The target is CD209 antigen-like protein E from a percomorph fish. The site spans its N-terminal strand, nearby helices, a later strand and the C-terminal tail. The binder is a nanobody, and residues are numbered sequentially along each chain, without an antibody numbering scheme. All structures and binding outcomes here are computed, not measured.

Target sequence: MSCYFKSTERKIWPESKADCQSRGANLVIINNKEEQEFIELNMRGESWIGLTASYKSKTGEHEWEWMDGSPLTEAFWAPGQQDPVHGFSAVCCEIKGKWTRSQSSISKTWICEKLFLTDDIRKIKISE

Starting nanobody: QVQLVESGGGLVQPRGSLRLSCAASGFNFFGAILSWYRQAPGKEREMVSTIDFLGSKTNYSDSVKGRFTISRDNAKNTVYLHMNSLKPEDTAVYYCNAITFTEEPWGQGTQVTVSS

Folding the sequences together gives this model.
């Protein structure tokens, strides 16, 4: 299970990533339509997400990859944004929540996701 | 100010049903993990059920599986525990809990008593 945080501050993508990681979290990973819709409705604003372009030596191409190393499967791109472009290696949700590639050096708000295993939840407040 | 307020407890006969509610304010309800815990007199507080932000992932303790259902209404900032087939062993104070990035607030609890 996950909980989510949207910043009020603005940071560049690498600093946003570092902030999430300092909290034991990552930039948000959007795996399905329900998660995308939750973010569109509840975490409005131009915000960094955990999707970045990485070079794949096997194909010789840049490919989108989530913070956990998983490949992109279901996607929610704004029109014309789905291909990696050199210099536009980071991804944000725009005002309507669709994904837009952007320069990692631009300051935006960001969304963190923190994963909780069921066993971790069971242990919360057990030994008060 | 962060607040969780439980309601809906009371006295019920065995095999009866009850719905608990927990109203939330002062934090990001939509981004939170919501849970119900209970504590019987002289016992440790135990997890009863938990629900994710979507309401699609739920977990239950073995003692309540098939009898209790957790749900959430994001429009009302409220989490519910629907309790069916109640037993005297279910007698406890029931607590609502949320897990956020910054806080793990608790409610003050609501008493559920199942008569013998």
């Amino acid at each position: 299970m996950s909980c989510y945080f949207k910043s009020t501050e603005r940071k560049i993508w690498p600093e946003s990533k570092a902030d999430c990681q300092s909290r034991g979290a990552n930039l948000v990973i959007i795996n399905n339509k329900e998660e995308q819709e939750f973010i569109e409705l509840n975490m409005r604003g131009e915000s960094w997400i955990g999707l970045t372009a990485s070079y794949k030596s096997k194909t010789g191409e840049h490919e989108w990859e989530w913070m956990d190393g998983s490949p992109l499967t279901e996607a929610f791109w704004a029109p014309g944004q789905q291909d990696p472009v050199h210099g536009f290696s980071a991804v944000c949700c725009e005002i309507k929540g669709k994904w837009t590639r952007s320069q990692s050096s631009i300051s935006k708000t960001w969304i963190c996701e923190k994963l909780f295993l069921t066993d971790d939840i069971r242990k919360i407040k057990i030994s008060e | 100010q962060v607040q969780l307020v439980e309601s809906g407890g009371g006295l019920v006969q065995p095999r009866g049903s009850l719905r608990l509610s927990c109203a939330a304010s002062g934090f990001n309800f939509f981004g939170a993990i919501l849970s119900w815990y209970r504590q019987a007199p002289g016992k440790e507080r135990e997890m009863v059920s938990t629900i994710d932000f979507l309401g699609s992932k739920t977990n239950y303790s073995d003692s309540v599986k098939g009898r209790f259902t957790i749900s959430r209404d994001n429009a009302k900032n409220t989490v519910y525990l629907h309790m069916n087939s109640l037993k005297p062993e279910d007698t406890a104070v029931y607590y609502c809990n949320a897990i956020t990035f910054t806080e793990e607030p608790w409610g003050q609890g609501t008493q559920v008593t199942v008569s013998s």

## Positions 52 and 59

Would you expect D52E+N59I, both in the binder's CDR2, to loosen its hold on the target? No, the predicted hold tightens. The longer E52 stays against target M1 and adds a hydrogen bond to the backbone of target S2. I59 gives up asparagine's hydrogen bond to target R122, keeps T118 and adds a nonpolar contact with M1. Either edit could be responsible, and both enter the current lead.

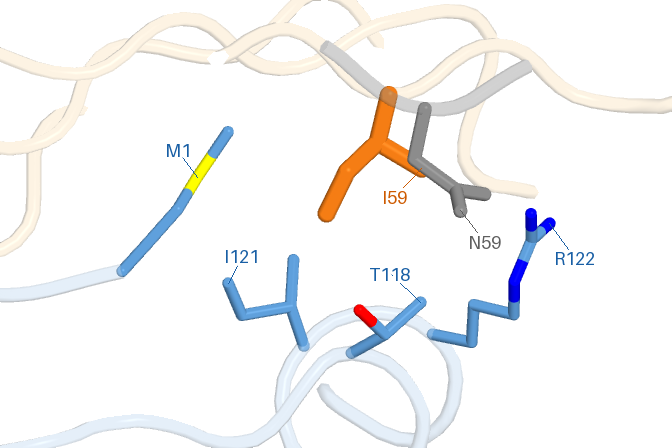
N59I near target M1, T118, I121 and R122, with the old side chain gray, the new one orange and target residues blue. In every panel, a dashed line is a polar contact in that particular model; a bond that most other predictions lack is treated as absent in the text.

## Position 100

What affinity change is expected for T100G in CDR3? A predicted increase, so the edit stays. Threonine only grazes target C3, and glycine merely brushes C3, K114 and F116. Elsewhere, binder Y37 and N97 engage target K125, while contacts with I126 are lost. Removing the side chain may let the loop settle differently.

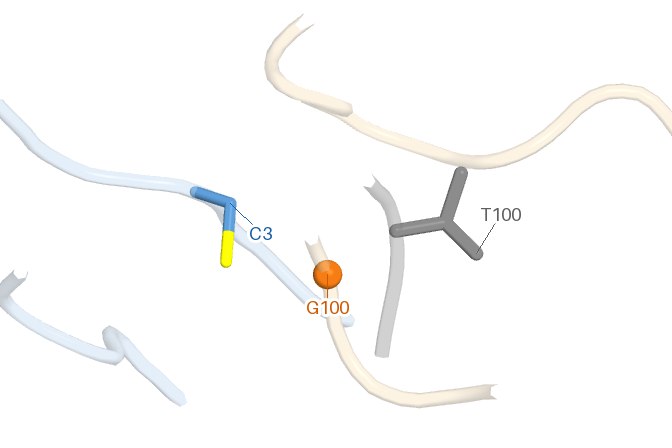
T100G beside target C3.

## Positions 57 and 100

Is the K57Y+G100M mutant likely to gain or lose affinity? It is predicted to lose a great deal. Y57 meets target M1 as lysine did, but M100 finds no lasting partner, and binder Y37 and N97 release target K125. Bulk at 100 may undo the arrangement glycine allows, though Y57 could share the blame.

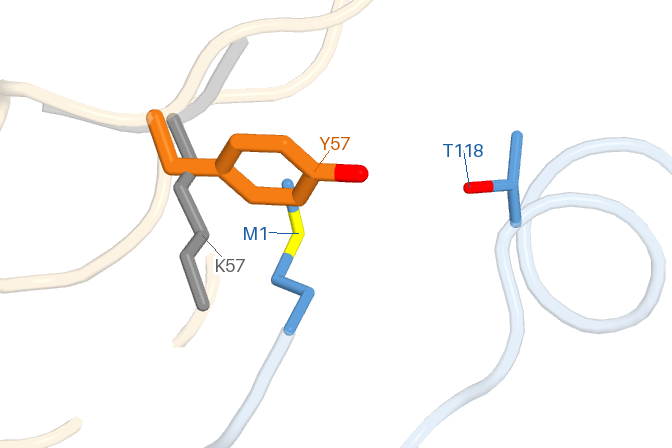
K57Y with target M1 and T118.

## Positions 30 and 54

Does F30L+L54K leave predicted binding better or worse than the current lead's? Worse. In CDR1, L30 retains the contact with target N42. In CDR2, K54 hydrogen-bonds to target Y4 but abandons E34 and F38, and several contacts with target K125 also go. Leucine's nonpolar surface may suit F38 better, although neither edit is tested alone.

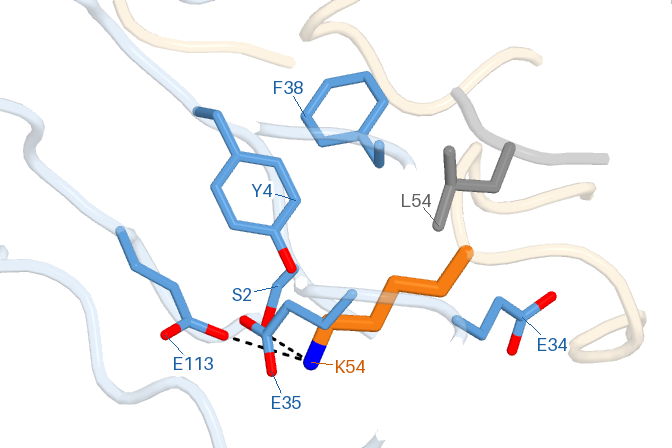
L54K among target S2, Y4, E34, E35, F38 and E113.

## Position 33

Does I33L in CDR1 weaken or strengthen modelled binding? It strengthens it, and joins the current lead. Isoleucine touches target M1, S2, C3 and F116, whereas leucine keeps M1 and F116 and trades the others for I121. Moving the branch farther from the backbone probably fits this hydrophobic cluster better.

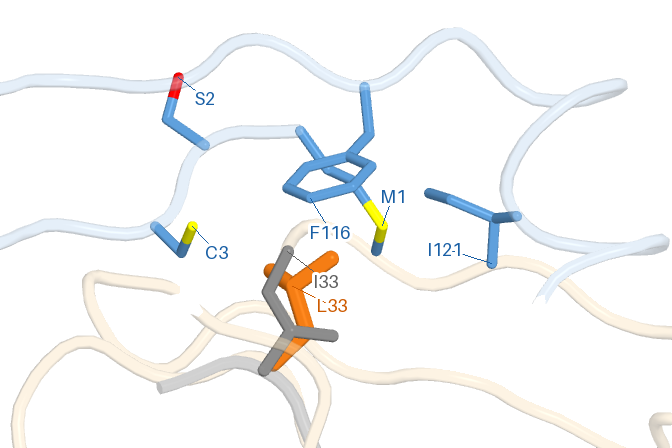
I33L with target M1, S2, C3, F116 and I121.

## Positions 31 and 53

Is the G31A+F53N mutant predicted to bind better, worse or the same? About the same, so the current lead stands. A31 preserves the backbone-to-backbone hydrogen bond with target Y4 and rests its methyl group against that residue. N53 reaches target F38, where F53 has by now no stable contact. These additions bring no clear benefit.

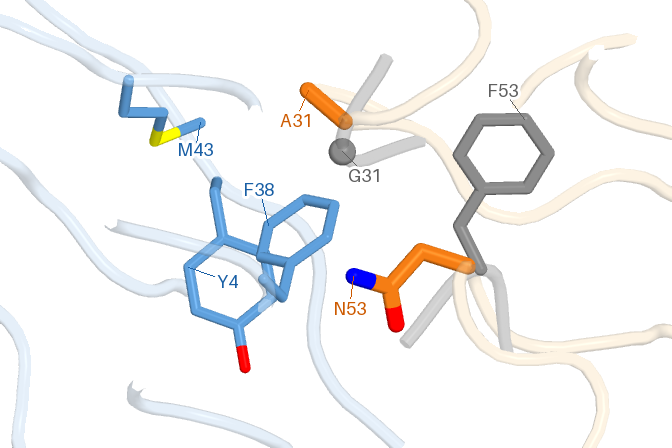
G31A and F53N with target Y4, F38 and M43.

## Positions 31, 53 and 102

Would you expect G31A+F53N+T102E to loosen the hold? No, the computed hold is essentially unchanged, and the mutant is set aside. A31 and N53 again meet target Y4 and F38, while binder I99 loses target K125. Neither threonine nor glutamate at 102 engages the target consistently, which probably explains why the added charge matters little.

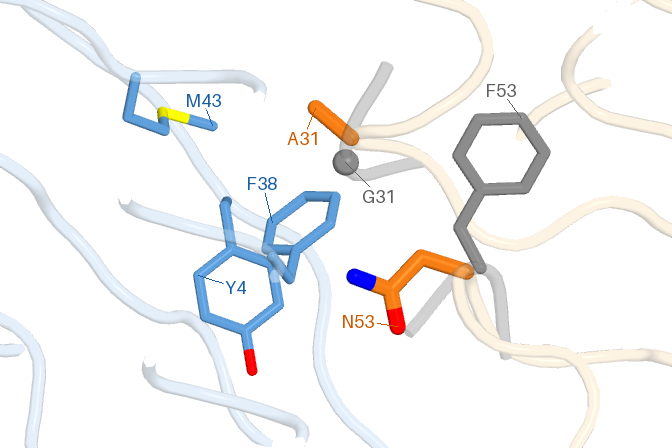
G31A and F53N beside target Y4, F38 and M43.

## Positions 28, 31 and 53

What is the expected affinity change for N28T+G31A+F53N? A predicted increase, and all three edits are carried forward. A31 and N53 make the same contacts as before. Since that pair alone is neutral, N28T appears to tip the balance. Yet neither residue at 28 keeps hold of the target, so the contacts do not explain the gain.

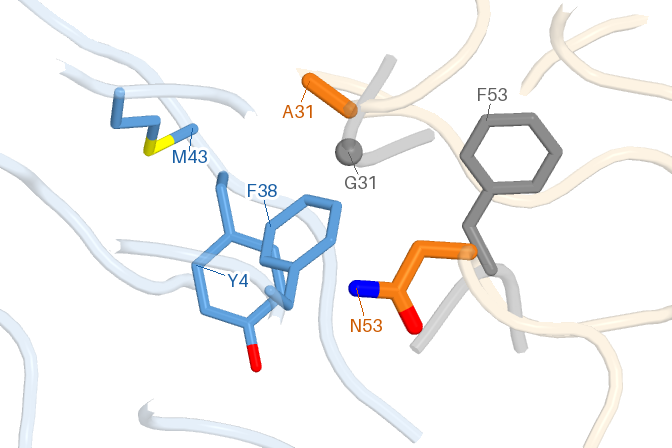
G31A and F53N near target Y4, F38 and M43.

## Positions 97, 99 and 104

Is N97Y+I99Y+E104Q, all in CDR3, likely to gain or lose affinity? A loss is predicted. Y97 meets target I126 instead of K125, Y99 keeps F116 but exchanges I124 for I126, and Q104 loses a faint contact with K125. Binder Y37 also drops its hydrogen bond to the backbone of target I124. The larger rings may displace the target's tail.

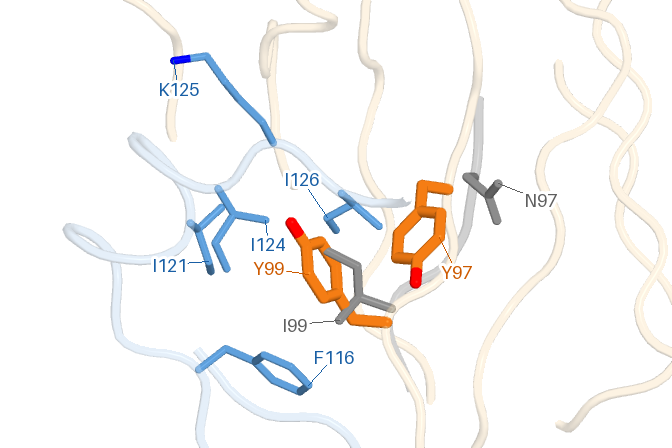
I99Y and N97Y with target F116, I121, I124, K125 and I126.

## Position 31

Does A31V leave predicted binding better or worse than the current lead's? Worse. Valine keeps the backbone hydrogen bond and side-chain contact with target Y4, and even reaches target M43. Extra contact need not help: a branched side chain may crowd a spot that accommodates glycine or alanine.

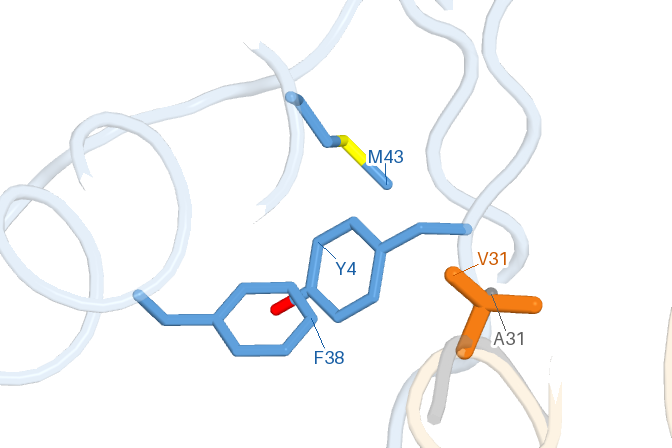
A31V with target Y4, F38 and M43.

## Positions 53, 59 and 101

Does N53S+I59V+F101M weaken or strengthen modelled binding? It weakens it. S53 keeps target F38, adds Y4 and hydrogen-bonds to the S2 backbone, while V59 exchanges target I121 for R122. M101 retains phenylalanine's neighbors, target C3, Y4, F5, R23, A25, C112 and K114, and adds E113. A flexible chain may fill this pocket less well than a flat ring, but the edits cannot be separated here.

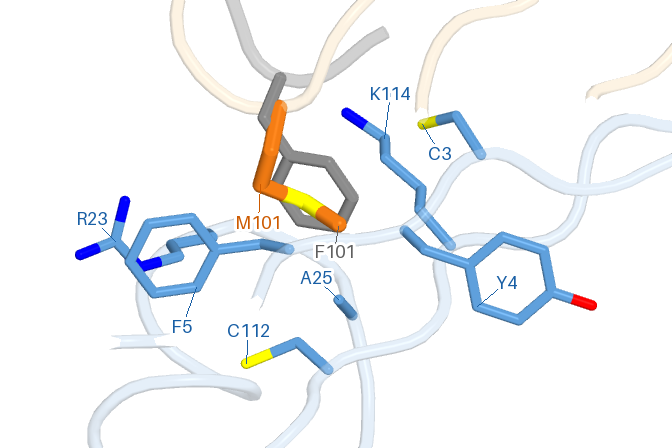
F101M among target C3, Y4, F5, R23, A25, C112 and K114.

## Positions 53 and 99

Is the N53Y+I99Y mutant predicted to bind better, worse or the same? Much worse. The tyrosines keep their predecessors' partners: target F38 for position 53, and F116 and I124 for 99. However, binder L33 loses target I121, and binder Y37 loses I124 and K125. Both mutants containing Y99 disturb the tail, which suggests, without proving, that the ring is too bulky there.

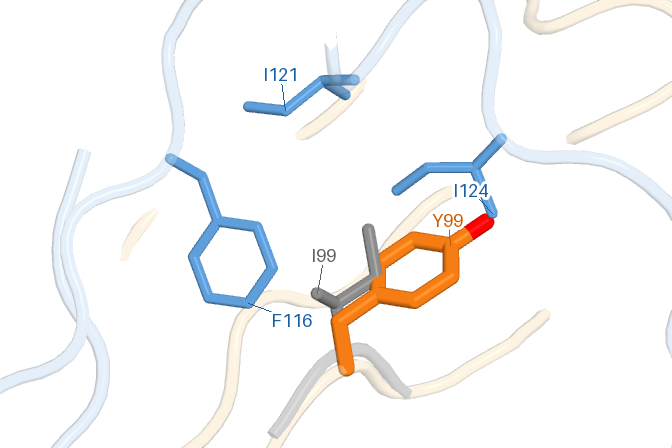
I99Y with target F116, I121 and I124.

## Position 57

Would you expect K57E in CDR2 to loosen the hold? Yes, the predicted hold loosens. Glutamate still touches target M1, but binder E52 loses both M1 and its hydrogen bond to the target S2 backbone. A second negative charge nearby may push E52 out of place.

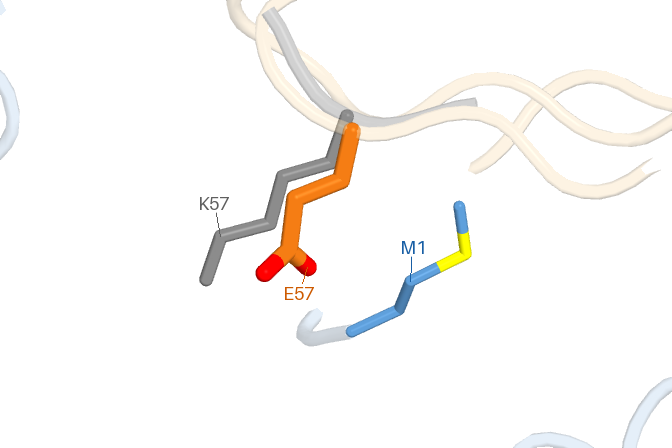
K57E beside target M1.

## Position 101

What affinity change is expected for F101N? A large predicted decrease. Phenylalanine fills the pocket running from target C3, Y4 and F5 to C112 and K114, whereas asparagine only skims F5 and K114. A small polar side chain presumably leaves that space unfilled, and a new backbone hydrogen bond from binder E104 to target K125 does not compensate.

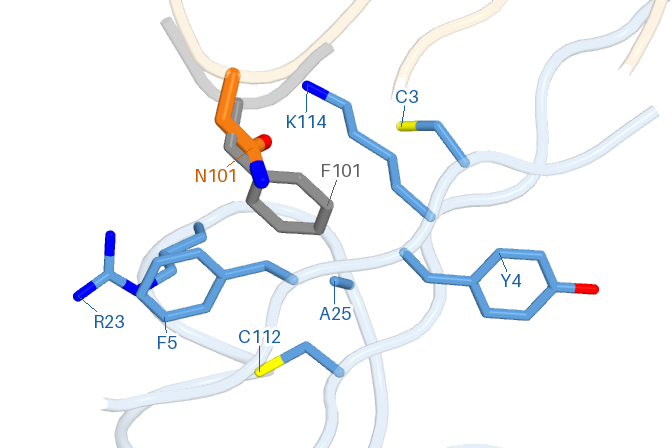
F101N with target C3, Y4, F5, R23, A25, C112 and K114.

## Positions 51, 58 and 101

Is I51V+T58L+F101Y likely to gain or lose affinity? A heavy loss is predicted. Positions 51 and 58 only graze target M1, before and after. Y101 keeps target F5, R23, A25 and C112 but loses C3, Y4 and K114, and binder Y37 lets go of the tail. The added hydroxyl may stop the ring from seating fully, though the other edits could contribute.

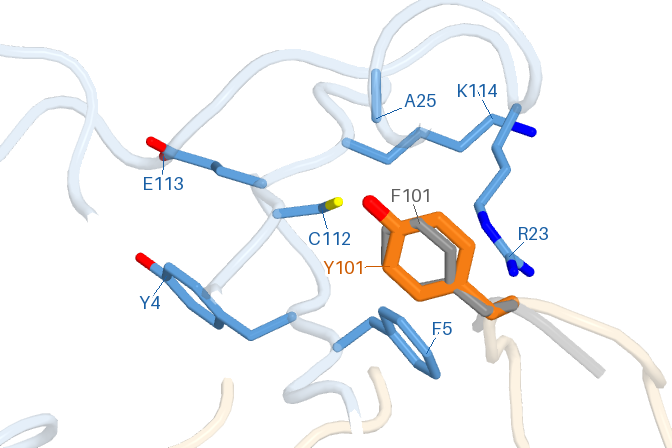
F101Y with target Y4, F5, R23, A25, C112, E113 and K114.

## Positions 31 and 59

Does A31D+I59N leave predicted binding better or worse than the current lead's? Far worse, and the mutant cannot be placed reliably on the target, so its contacts are unknown. Aspartate would bring charge to the snug spot beside target Y4, and asparagine would replace a hydrophobic contact with target M1, T118 and I121. The starting design tolerates N59, which casts more suspicion on D31.

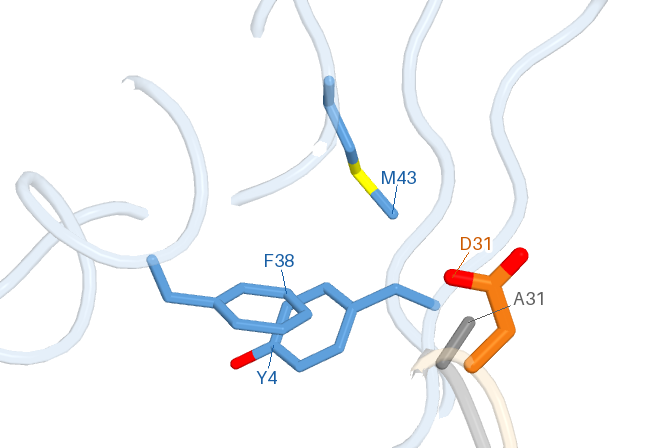
A31D, laid onto the earlier design's pose, with target Y4, F38 and M43.

## Position 59

Does I59V weaken or strengthen modelled binding? Neither; it holds about steady, and I59 stays. Valine keeps target M1 and T118 and swaps I121 for R122, so a slightly smaller aliphatic group seems sufficient. This points to N53S or F101M as the likelier source of the earlier N53S+I59V+F101M loss.

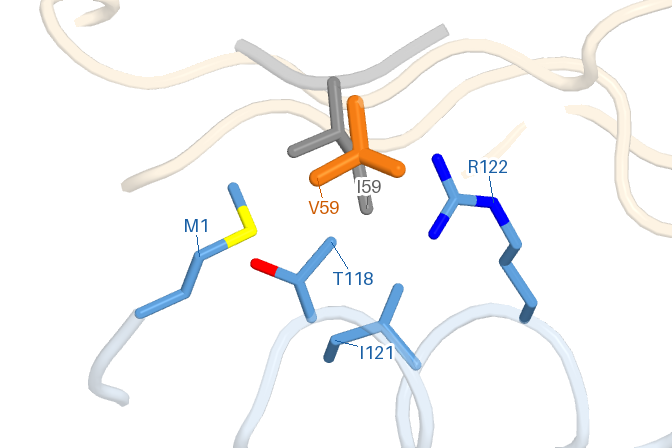
I59V with target M1, T118, I121 and R122.

## Positions 32, 33 and 97

Is the A32R+L33K+N97D mutant predicted to bind better, worse or the same? Far worse, with no trustworthy bound arrangement to inspect. In the current lead, A32 brushes target C3, L33 nestles among target M1, S2, F116 and I121, and N97 lies against target K125. Burying lysine in that hydrophobic cluster is plausibly costly, but any of the three new charges could be involved.

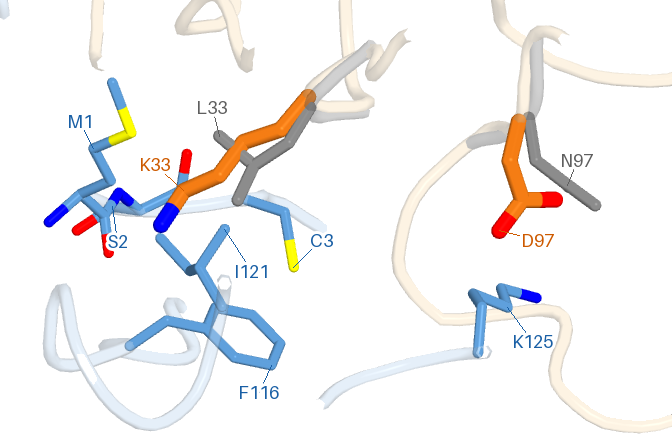
L33K and N97D, laid onto the earlier design's pose, with target M1, S2, C3, F116, I121 and K125.

## What this target wants

The best design overall carries N28T+G31A+I33L+D52E+F53N+N59I+T100G. It is predicted to bind far better than the start, with a confidently modelled interface.

Final nanobody: QVQLVESGGGLVQPRGSLRLSCAASGFTFFAALLSWYRQAPGKEREMVSTIENLGSKTIYSDSVKGRFTISRDNAKNTVYLHMNSLKPEDTAVYYCNAIGFTEEPWGQGTQVTVSS

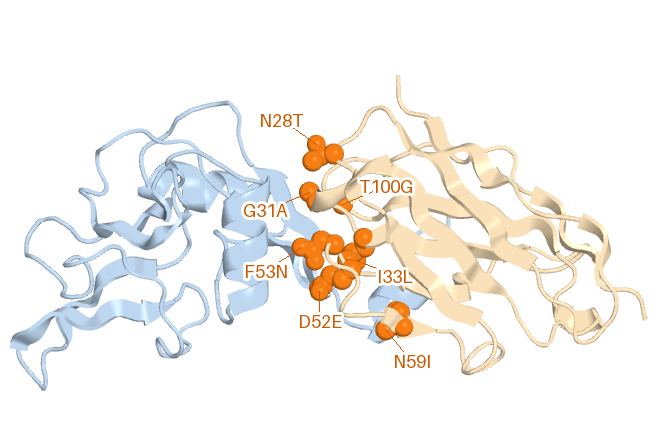
The final complex, with the target pale blue, the binder pale orange and side chains that differ from the start as orange spheres.

The predictions favor phenylalanine at binder position 101, in the pocket around target F5, A25 and C112. They also favor aliphatic side chains along the patch formed by target M1, F116, I121 and I124: leucine at 33, isoleucine or valine at 59, and isoleucine at 99.

Binder position 31 does best small, with its backbone bonded to target Y4, and glycine is preferred at 100. The favored design keeps binder E52 bonded to the target S2 backbone, K57 against M1, and F30 and L54 against F38. Binder Y37, R45, N97 and A98 secure the tail around target I124 and K125. Threonine at 28 appears helpful for reasons the contacts do not reveal.

The predictions argue most directly against asparagine at 101, valine at 31 and glutamate at 57. Evidence from combined edits also discourages methionine or tyrosine at 101, large side chains at 97, 99 and 100, and charge at 31, 33 or 54.